# Designing a minibinder against a ribosomal-protein-alanine N-acetyltransferase

A phenylalanine sits in the N-terminal loop of this target, a ribosomal-protein-alanine N-acetyltransferase from Burkholderiaceae, beside the first strand of a 64-residue minibinder. All structures and outcomes here are computed, and none has been confirmed by experiment.

Target: MLPLFTEVDVSNAARIQLRPIDMSDAQRIFEIWSDREVMRFYDLAPLNSIDDARLLVSAMLKELAEGLSVRWAIVSKCSMRFIGSCGFRFDSRFYSASISFELERHSWRQGLMREALNAAIAHAYDHWQINRIQAITNLDNYASIGLLKSLGFVEEGVMRQWGYWKDAFHDVHLFSRIRADQRAMQTSLPA

Starting binder: MNLKLIILAYEDKLQVAFLDEEGEPLVLVLKKEDGKWKVISSSDKERSKKYEKIVIEAVEKEFP

Here is the predicted structure of the unmutated complex.
């Protein structure tokens, strides 16, 4: 049995909250994941229909039920609208997880994803048996590279032609954090 | 009989995910009303009916 999850602590996230994704999010997921600029660097083509979004949410809920992943809706506290999502896919054999995330274009460059990921990462370390959190990103996704570095991720290298999507092979950056990094950040003095 | 429940707490609710006896996923949302946990939605109303009592009992034990 996977451990019980508590609500993600968003007390240090002034502008967003995190809640579980459910089927009611399919319309907003379609709107966000049909945006070519949002999906520019994703391993999935932009969605073509609301039915694609419903299938995606169904797959997310199936993976949750299997204990393989968790994904949260990122909700703006100001508008109470779904503005993006973030989540983890677990490899419990090695006490590791992969993180992924996306945000609607209107919400970019405001620090909102940083707030969400800080909360989600802290939650993962506080409540789960996770040591390593990793992320991959395209080589020219400078926004995500900058975000990951600002969250204390360390670049480990380039995985040559690691991915295949959109009819092409892709090199990716590999980034990681480990539990020891989280403890060091928790003892850091505020700026 | 031995359901593995994944429980995500948020606000005053719990999202409970599990696999049925055939390995198909079910999701229930529970809310505490008048001191008792009640199922307020499900991913499949017909398939989930036989699991609601077991899920409520488990939730009441963990979140009294």
């Amino acid at each position: 049995m996977l451990p019980l999850f508590t609500e993600v602590d968003v007390s240090n996230a002034a502008r967003i909250q995190l809640r579980p994704i459910d089927m009611s999010d399919a319309q907003r997921i379609f709107e966000i994941w049909s945006d070519r600029e949002v999906m520019r660097f994703y391993d999935l083509a932009p969605l073509n229909s609301i039915d694609d979004a419903r299938l995606l949410v169904s797959a997310m809920l199936k993976e949750l039920a299997e204990g393989l992943s968790v994904r949260w809706a990122i909700v703006s506290k100001c508008s109470m609208r779904f503005i993006g999502s973030c989540g983890f896919r677990f490899d419990s054999r090695f006490y590791s997880a992969s993180i992924s995330f996306e945000l609607e274009r209107h919400s970019w460059r405001q620090g909102l994803m940083r707030e969400a990921l800080n909360a989600a990462i802290a939650h993962a370390y506080d409540h789960w048996q996770i040591n390593r959190i990793q992320a991959i990103t395209n080589l020219d996704n400078y926004a995500s590279i900058g975000l990951l570095k600002s969250l204390g991720f360390v670049e480990e290298g380039v995985m040559r032609q690691w991915g295949y999507w959109k009819d092409a092979f892709h090199d990716v950056h590999l980034f990681s954090r480990i539990r020891a990094d989280q403890r060091a950040m928790q003892t850091s003095l505020p700026a | 009989m031995n359901l593995k429940l994944i429980i995500l707490a948020y606000e005053d609710k719990l999202q409970v995910a599990f696999l049925d006896e055939e390995g198909e996923p079910l999701v229930l949302v529970l809310k505490k009303e008048d001191g008792k946990w009640k199922v307020i939605s499900s991913s499949d109303k017909e398939r989930s009916k036989k699991y609601e009592k077991i899920v409520i009992e488990a939730v009441e034990k963990e979140f009294p």

That phenylalanine is target Phe5. Binder strand 1 pairs with its backbone, while strands 2 and 3 reach a target helix bearing Leu61, Leu64 and Ala65. Each round makes substitutions in the reference, the best binder so far, which is initially the starting design.

## Round 1: Ile7→Glu, Ala9→Asn, Tyr10→Arg

Problem: This variant is claimed to have better predicted binding than the reference. Agree or disagree?

Solution: Disagree; it is predicted to bind worse, with no reliable placement. In strand 1, Ile7 touches target Leu4, Ala9 meets Thr6, and Tyr10 lies against Arg19 and Pro20. Charges beside a leucine and an arginine plausibly fit poorly.

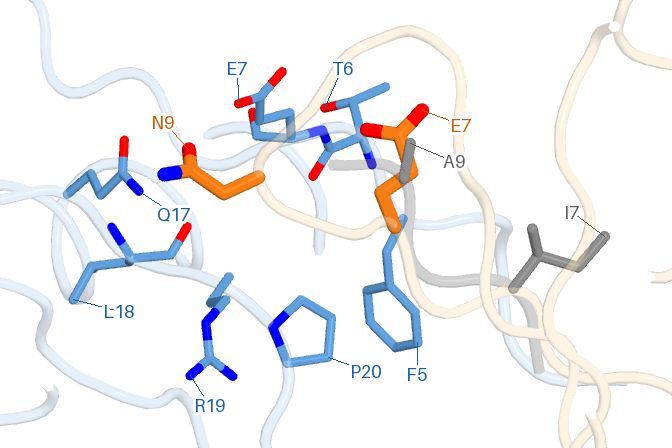
Ile7→Glu and Ala9→Asn are overlaid on the earlier pose near target Phe5, Thr6 and Glu7, with old side chains gray, new ones orange and target residues blue. Dashes in these pictures mark polar contacts in a single prediction; some don't hold up in repeat predictions, and the text doesn't count them.

## Round 2: Phe18→Met, Leu19→Trp

Problem: Would these strand 2 substitutions be expected to mature affinity?

Solution: No, predicted affinity erodes, and the pose becomes uncertain. Phe18 only grazes target Ala65, while Leu19 rests against Ala65 and Glu66. Tryptophan may fit that surface poorly, or losing Phe18 may disturb the binder's fold.

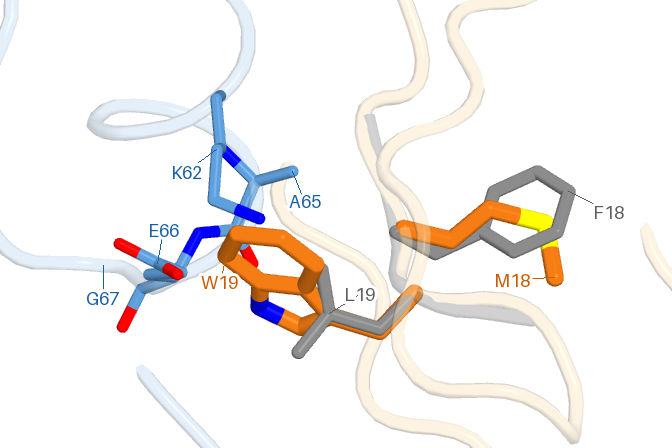
Leu19→Trp and Phe18→Met are overlaid on the earlier pose near target Ala65 and Glu66.

## Round 3: Ile6→Val, Leu8→Gln

Problem: How would this pair change modelled engagement with the target?

Solution: It greatly strengthens predicted engagement and becomes the reference. In strand 1, Val6 keeps target Phe5 and Leu64 and adds Ala65. Gln8 keeps Phe5, Pro20 and Leu64 but loses Val70, and binder Pro25 gains target Leu61. The smaller valine may let the sheet settle closer, though neither substitution is tested alone.

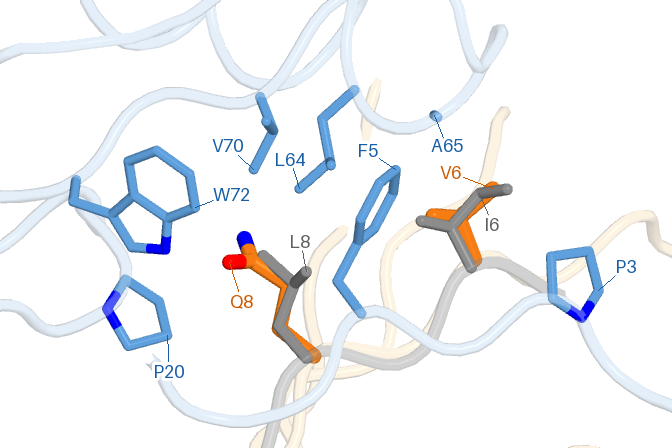
Leu8→Gln and Ile6→Val appear with target Phe5, Pro20, Leu64 and Ala65.

## Round 4: Gln15→Asp, Ala58→Leu, Glu62→Gln

Problem: Would this variant hurt the binder's predicted grip?

Solution: Yes, modelled binding weakens sharply, leaving no dependable pose. Gln15 in strand 2 touches target Pro20 and hydrogen-bonds to the Ile21 backbone; aspartate is shorter and lacks its amide donor, which may matter. In the binder's helix, Ala58 brushes target Leu2 and Glu62 meets Met1 and Leu2, so those changes could also contribute.

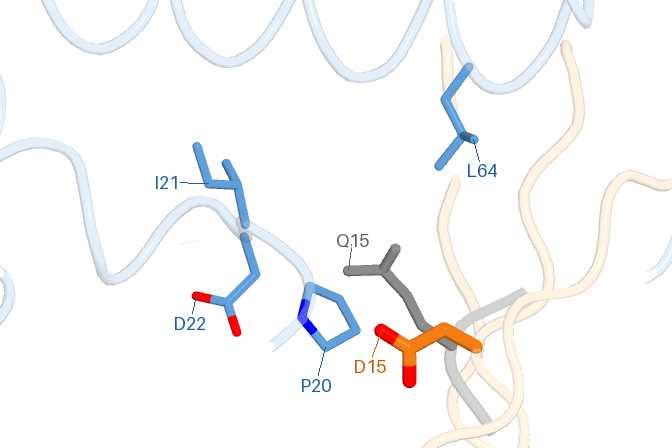
Gln15→Asp appears with target Pro20, Ile21 and Asp22.

## Round 5: Tyr10→His, Glu11→Gly

Problem: Does this pair make a weaker binder in the prediction?

Solution: Yes, predicted binding is much weaker. His10 keeps tyrosine's contacts with target Glu7 and Pro20, adding Arg19 and a hydrogen bond to Glu7. Gly11 preserves the loop's backbone bond to Glu7. These contacts do not explain the loss, although glycine might loosen the loop.

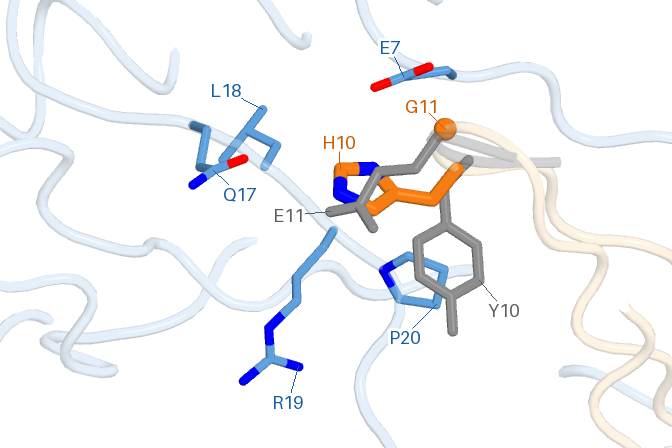
Tyr10→His and Glu11→Gly appear with target Glu7, Arg19 and Pro20.

## Round 6: Ile7→Arg, Tyr10→Arg, Glu62→Asp

Problem: Suppose someone expects this variant to outbind the reference. Do you agree?

Solution: Disagree; predicted binding is far worse, and the binder cannot be placed reliably. Ile7 lies against target Leu2 and Leu4 and pairs with the Pro3 and Phe5 backbones. Arginine probably suits those leucines badly. Tyr10 (against target Glu7 and Pro20) and Glu62 (against Met1 and Leu2) also change, so the cause is unresolved.

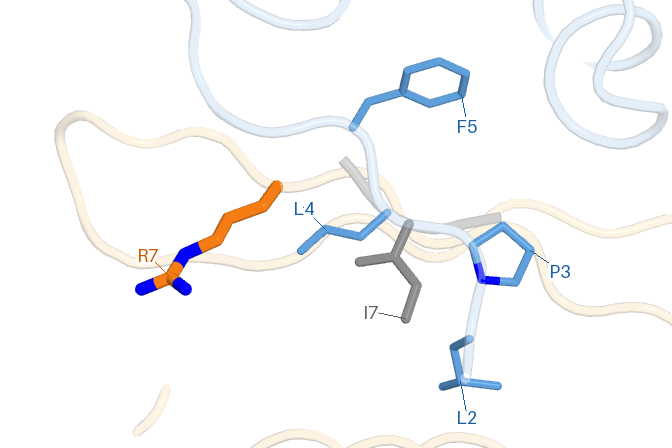
Ile7→Arg is overlaid on the earlier pose beside target Leu2, Pro3, Leu4 and Phe5.

## Round 7: Tyr10→His, Val27→Ala

Problem: Would this pair count as affinity-maturing in the model?

Solution: Yes, predicted affinity improves, and this becomes the reference. His10 hydrogen-bonds to target Glu7 and touches Arg19 and Pro20. In strand 3, Ala27 keeps valine's contact with target Leu61. Binder Ser43 gains target Met23, and binder Glu62 bonds to the Leu2 backbone. Since round 5 shares His10, the contrast suggests that Gly11 harms, Ala27 helps, or both.

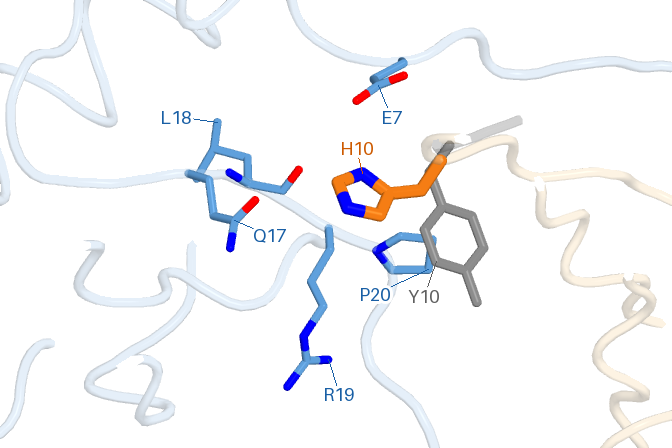
Tyr10→His appears with target Glu7, Arg19 and Pro20.

## Round 8: Gln8→Leu, Ala58→Val, Lys61→Glu

Problem: What would these substitutions do to computed engagement?

Solution: They strengthen predicted engagement, and all carry forward. Leu8 gives up glutamine's hydrogen bond to the target Arg71 backbone but adds Leu64 and Val70 to Phe5 and Pro20. Val58 meets target Leu2 more fully, Val6 gains Pro3, and binder position 61 makes no lasting contact either way. Added nonpolar packing apparently outweighs lost hydrogen bonds, including those from His10 to target Glu7 and from Glu62 to target Leu2.

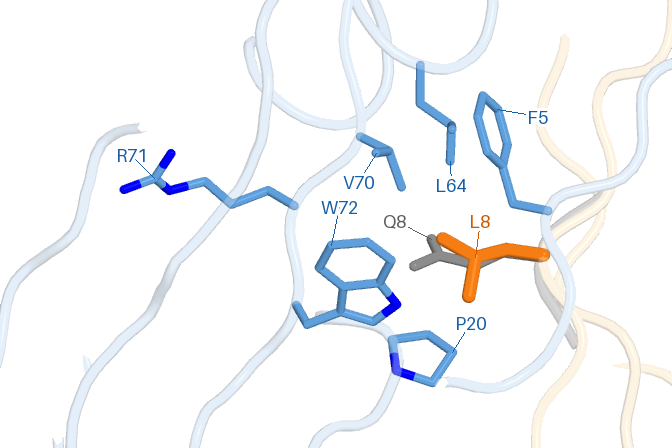
Gln8→Leu appears with target Phe5, Pro20, Leu64 and Val70.

## Round 9: Val6→Tyr, Glu11→Arg, Ala27→Val

Problem: Would this combination be expected to loosen the binder's hold?

Solution: Yes, predicted binding falls steeply, and the pose is unreliable. Val6 nestles among target Pro3, Phe5, Leu64 and Ala65, where tyrosine probably lacks room. Arg11 removes a like-charge pairing with target Glu7 and Val27 restores bulk beside Leu61, but their separate effects are unknown.

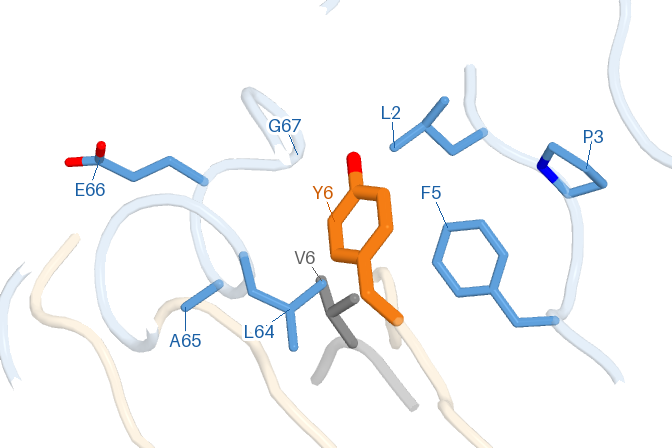
Val6→Tyr appears with target Pro3, Phe5, Leu64 and Ala65.

## Round 10: Leu8→Lys, Glu11→Asp, Leu19→Ile

Problem: Is this variant predicted to be a weaker binder?

Solution: Yes, far weaker in the model, with no settled placement. Leu8 occupies the nonpolar patch around target Phe5 and Val70. Neutral glutamine is tolerated there, but burying lysine's charge is probably costly. Asp11 keeps a negative charge at the position near target Glu7, and Ile19 reshapes a side chain facing Lys62 and Ala65.

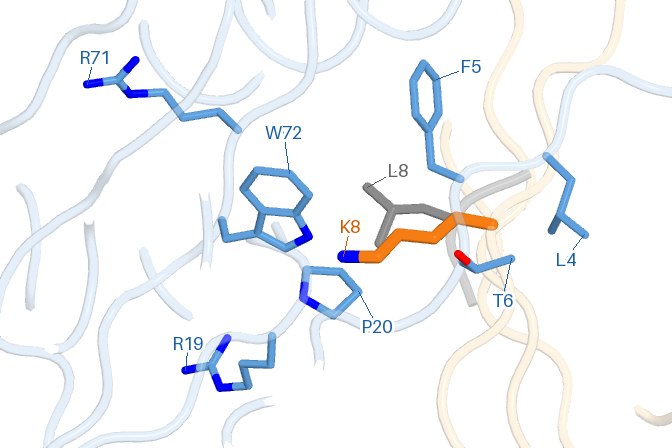
Leu8→Lys is overlaid on the earlier pose near target Phe5, Pro20 and Trp72.

## Round 11: Glu11→His, Ala27→Tyr

Problem: The claim is that this variant binds better in the model. Does it hold?

Solution: No, predicted binding is far worse, and the pose is doubtful. Ala27 already reaches target Leu61, so tyrosine may crowd that helix. His11 replaces the residue whose backbone bonds to target Glu7 and could also contribute.

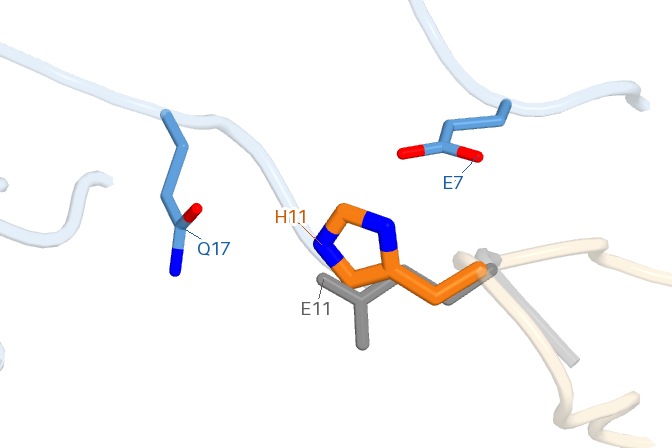
Glu11→His appears with target Glu7 and Gln17.

## Round 12: Leu19→Ala, Pro25→Gly

Problem: Should this pair be expected to mature affinity?

Solution: No, predicted affinity erodes heavily, with no trustworthy pose. Leu19 covers target Lys62 and Ala65, and Pro25 in strand 3 covers Ser58, Leu61 and Lys62. Trimming both probably strips packing from the target helix, while glycine may also make the strand floppier.

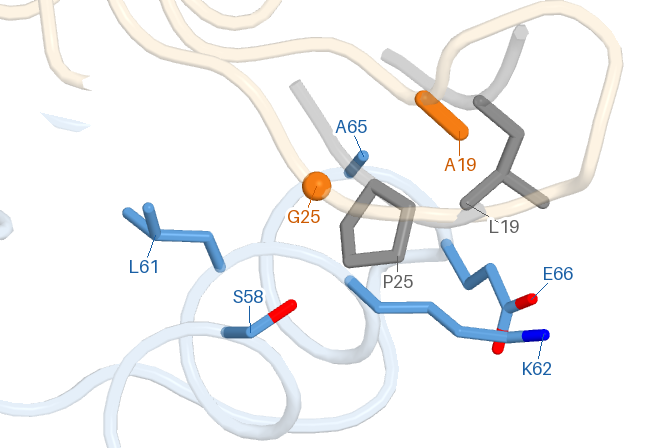
Pro25→Gly and Leu19→Ala appear with target Ser58, Leu61, Lys62 and Ala65.

## Round 13: Leu19→Ile, Ala27→Arg

Problem: How would modelled engagement respond to this pair?

Solution: Predicted engagement weakens greatly, and placement becomes uncertain. Arg27 puts a long, charged side chain where alanine meets target Leu61, a likely mismatch. Isoleucine branches nearer the backbone than Leu19 and may fit target Lys62 and Ala65 less well.

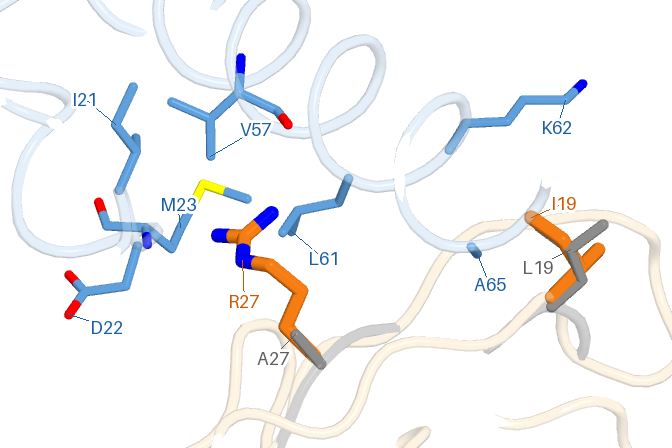
Leu19→Ile and Ala27→Arg are overlaid on the earlier pose near target Leu61, Lys62 and Ala65.

## Round 14: Leu8→Lys, Gln15→Lys, Glu62→Asp

Problem: Would these substitutions hurt the computed grip?

Solution: Yes, predicted binding drops sharply, without a credible pose. Lys8 again brings charge to the target Phe5 patch. Lys15 replaces the glutamine bonded to the target Ile21 backbone, and Asp62 shortens a side chain touching Leu2. Any of these could contribute.

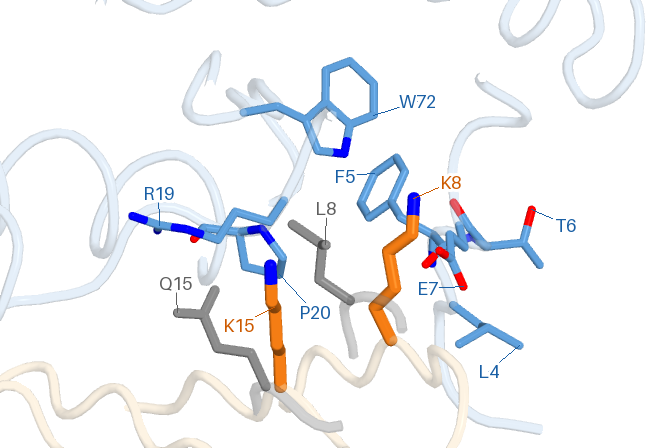
Leu8→Lys and Gln15→Lys are overlaid on the earlier pose near target Phe5 and Pro20.

## Round 15: Glu11→Gln, Ala17→Thr, Glu62→Ile

Problem: Does this set make the binder weaker in the model?

Solution: Yes, predicted binding is much weaker. Gln11 keeps its backbone bond to target Glu7, sheds the like charge and, like His10, gains a hydrogen bond to Gln17. Thr17 in strand 2 adds target Leu61 to Leu64 and Ala65. However, Ile62 and Ile7 both lose target Leu2, and His10 loses Glu7. A looser hold on the target's N terminus may outweigh the gains.

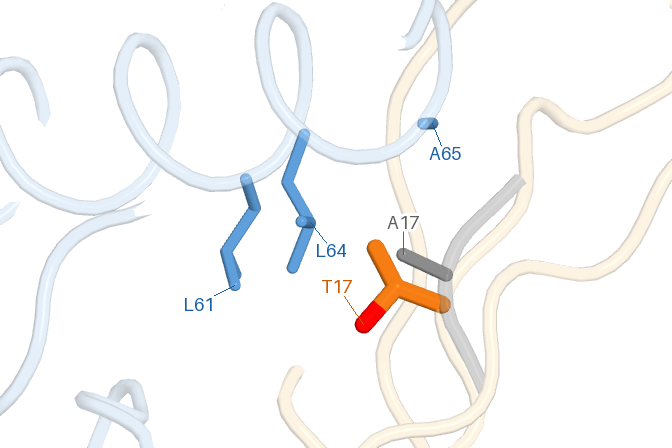
Ala17→Thr appears with target Leu61, Leu64 and Ala65.

## Round 16: Leu19→Ile, Ala27→Met, Phe63→Leu

Problem: This variant is said to beat the reference in predicted binding. Agree or disagree?

Solution: Disagree; modelled binding is far worse, and the pose is unresolved. Ile19 alters the side chain facing target Lys62 and Ala65, Met27 adds bulk at Leu61, and Leu63 removes the ring that meets Leu4. Poorer shape matching is plausible at each.

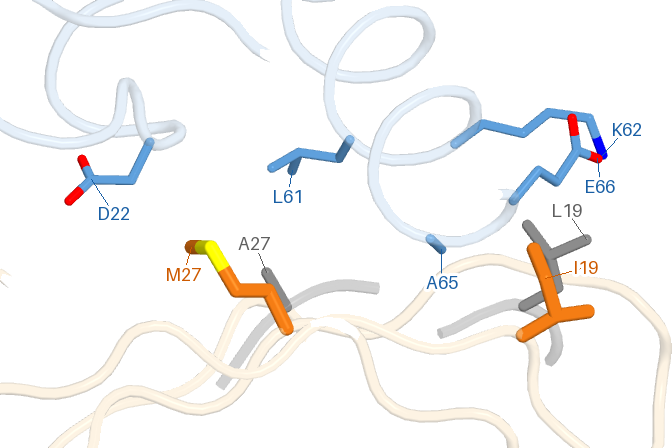
Leu19→Ile and Ala27→Met are overlaid on the earlier pose near target Leu61, Lys62 and Ala65.

## The resulting design

The best design is the round 8 variant, which has a confidently modelled interface and far better predicted binding than the start. It carries Ile6→Val, Tyr10→His, Val27→Ala, Ala58→Val and Lys61→Glu, with Leu8 restored.

Final binder: MNLKLVILAHEDKLQVAFLDEEGEPLALVLKKEDGKWKVISSSDKERSKKYEKIVIEVVEEEFP

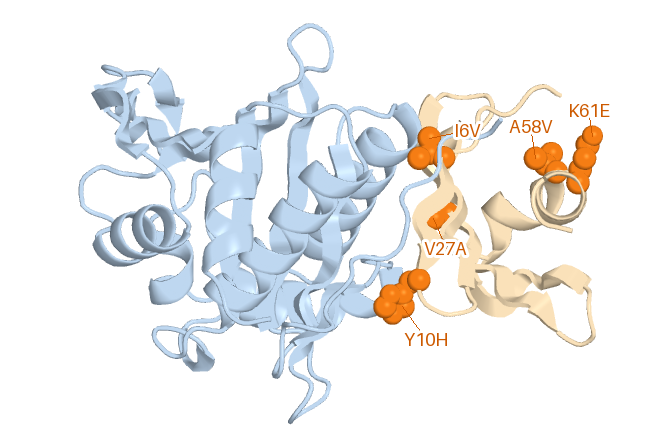
The final complex shows the target in pale blue, the binder in pale orange and the side chains that differ from the start as orange spheres.

## What this target wants

The predictions favor a binder strand paired with the backbone of target Pro3 and Phe5, carrying compact Val6 and nonpolar Leu8 toward Phe5 and Leu64. Binder Ile7, Val58, Glu62 and Phe63 cover target Leu2 and Leu4. Near target Pro20, binder His10 and Gln15 supply hydrogen bonds to the Leu18 and Ile21 backbones. Against the target helix, the favored binder side chains are small at 17 and 27, leucine at 19 and proline at 25.

The predictions disfavor charge at binder positions 7 and 8, arginine at 10, and bulk at 6 and 27. Every variant replacing binder Glu11, Gln15, Leu19 or Glu62 also fares worse, despite Glu11's like charge near target Glu7. Because substitutions always come in groups, these preferences remain inferences.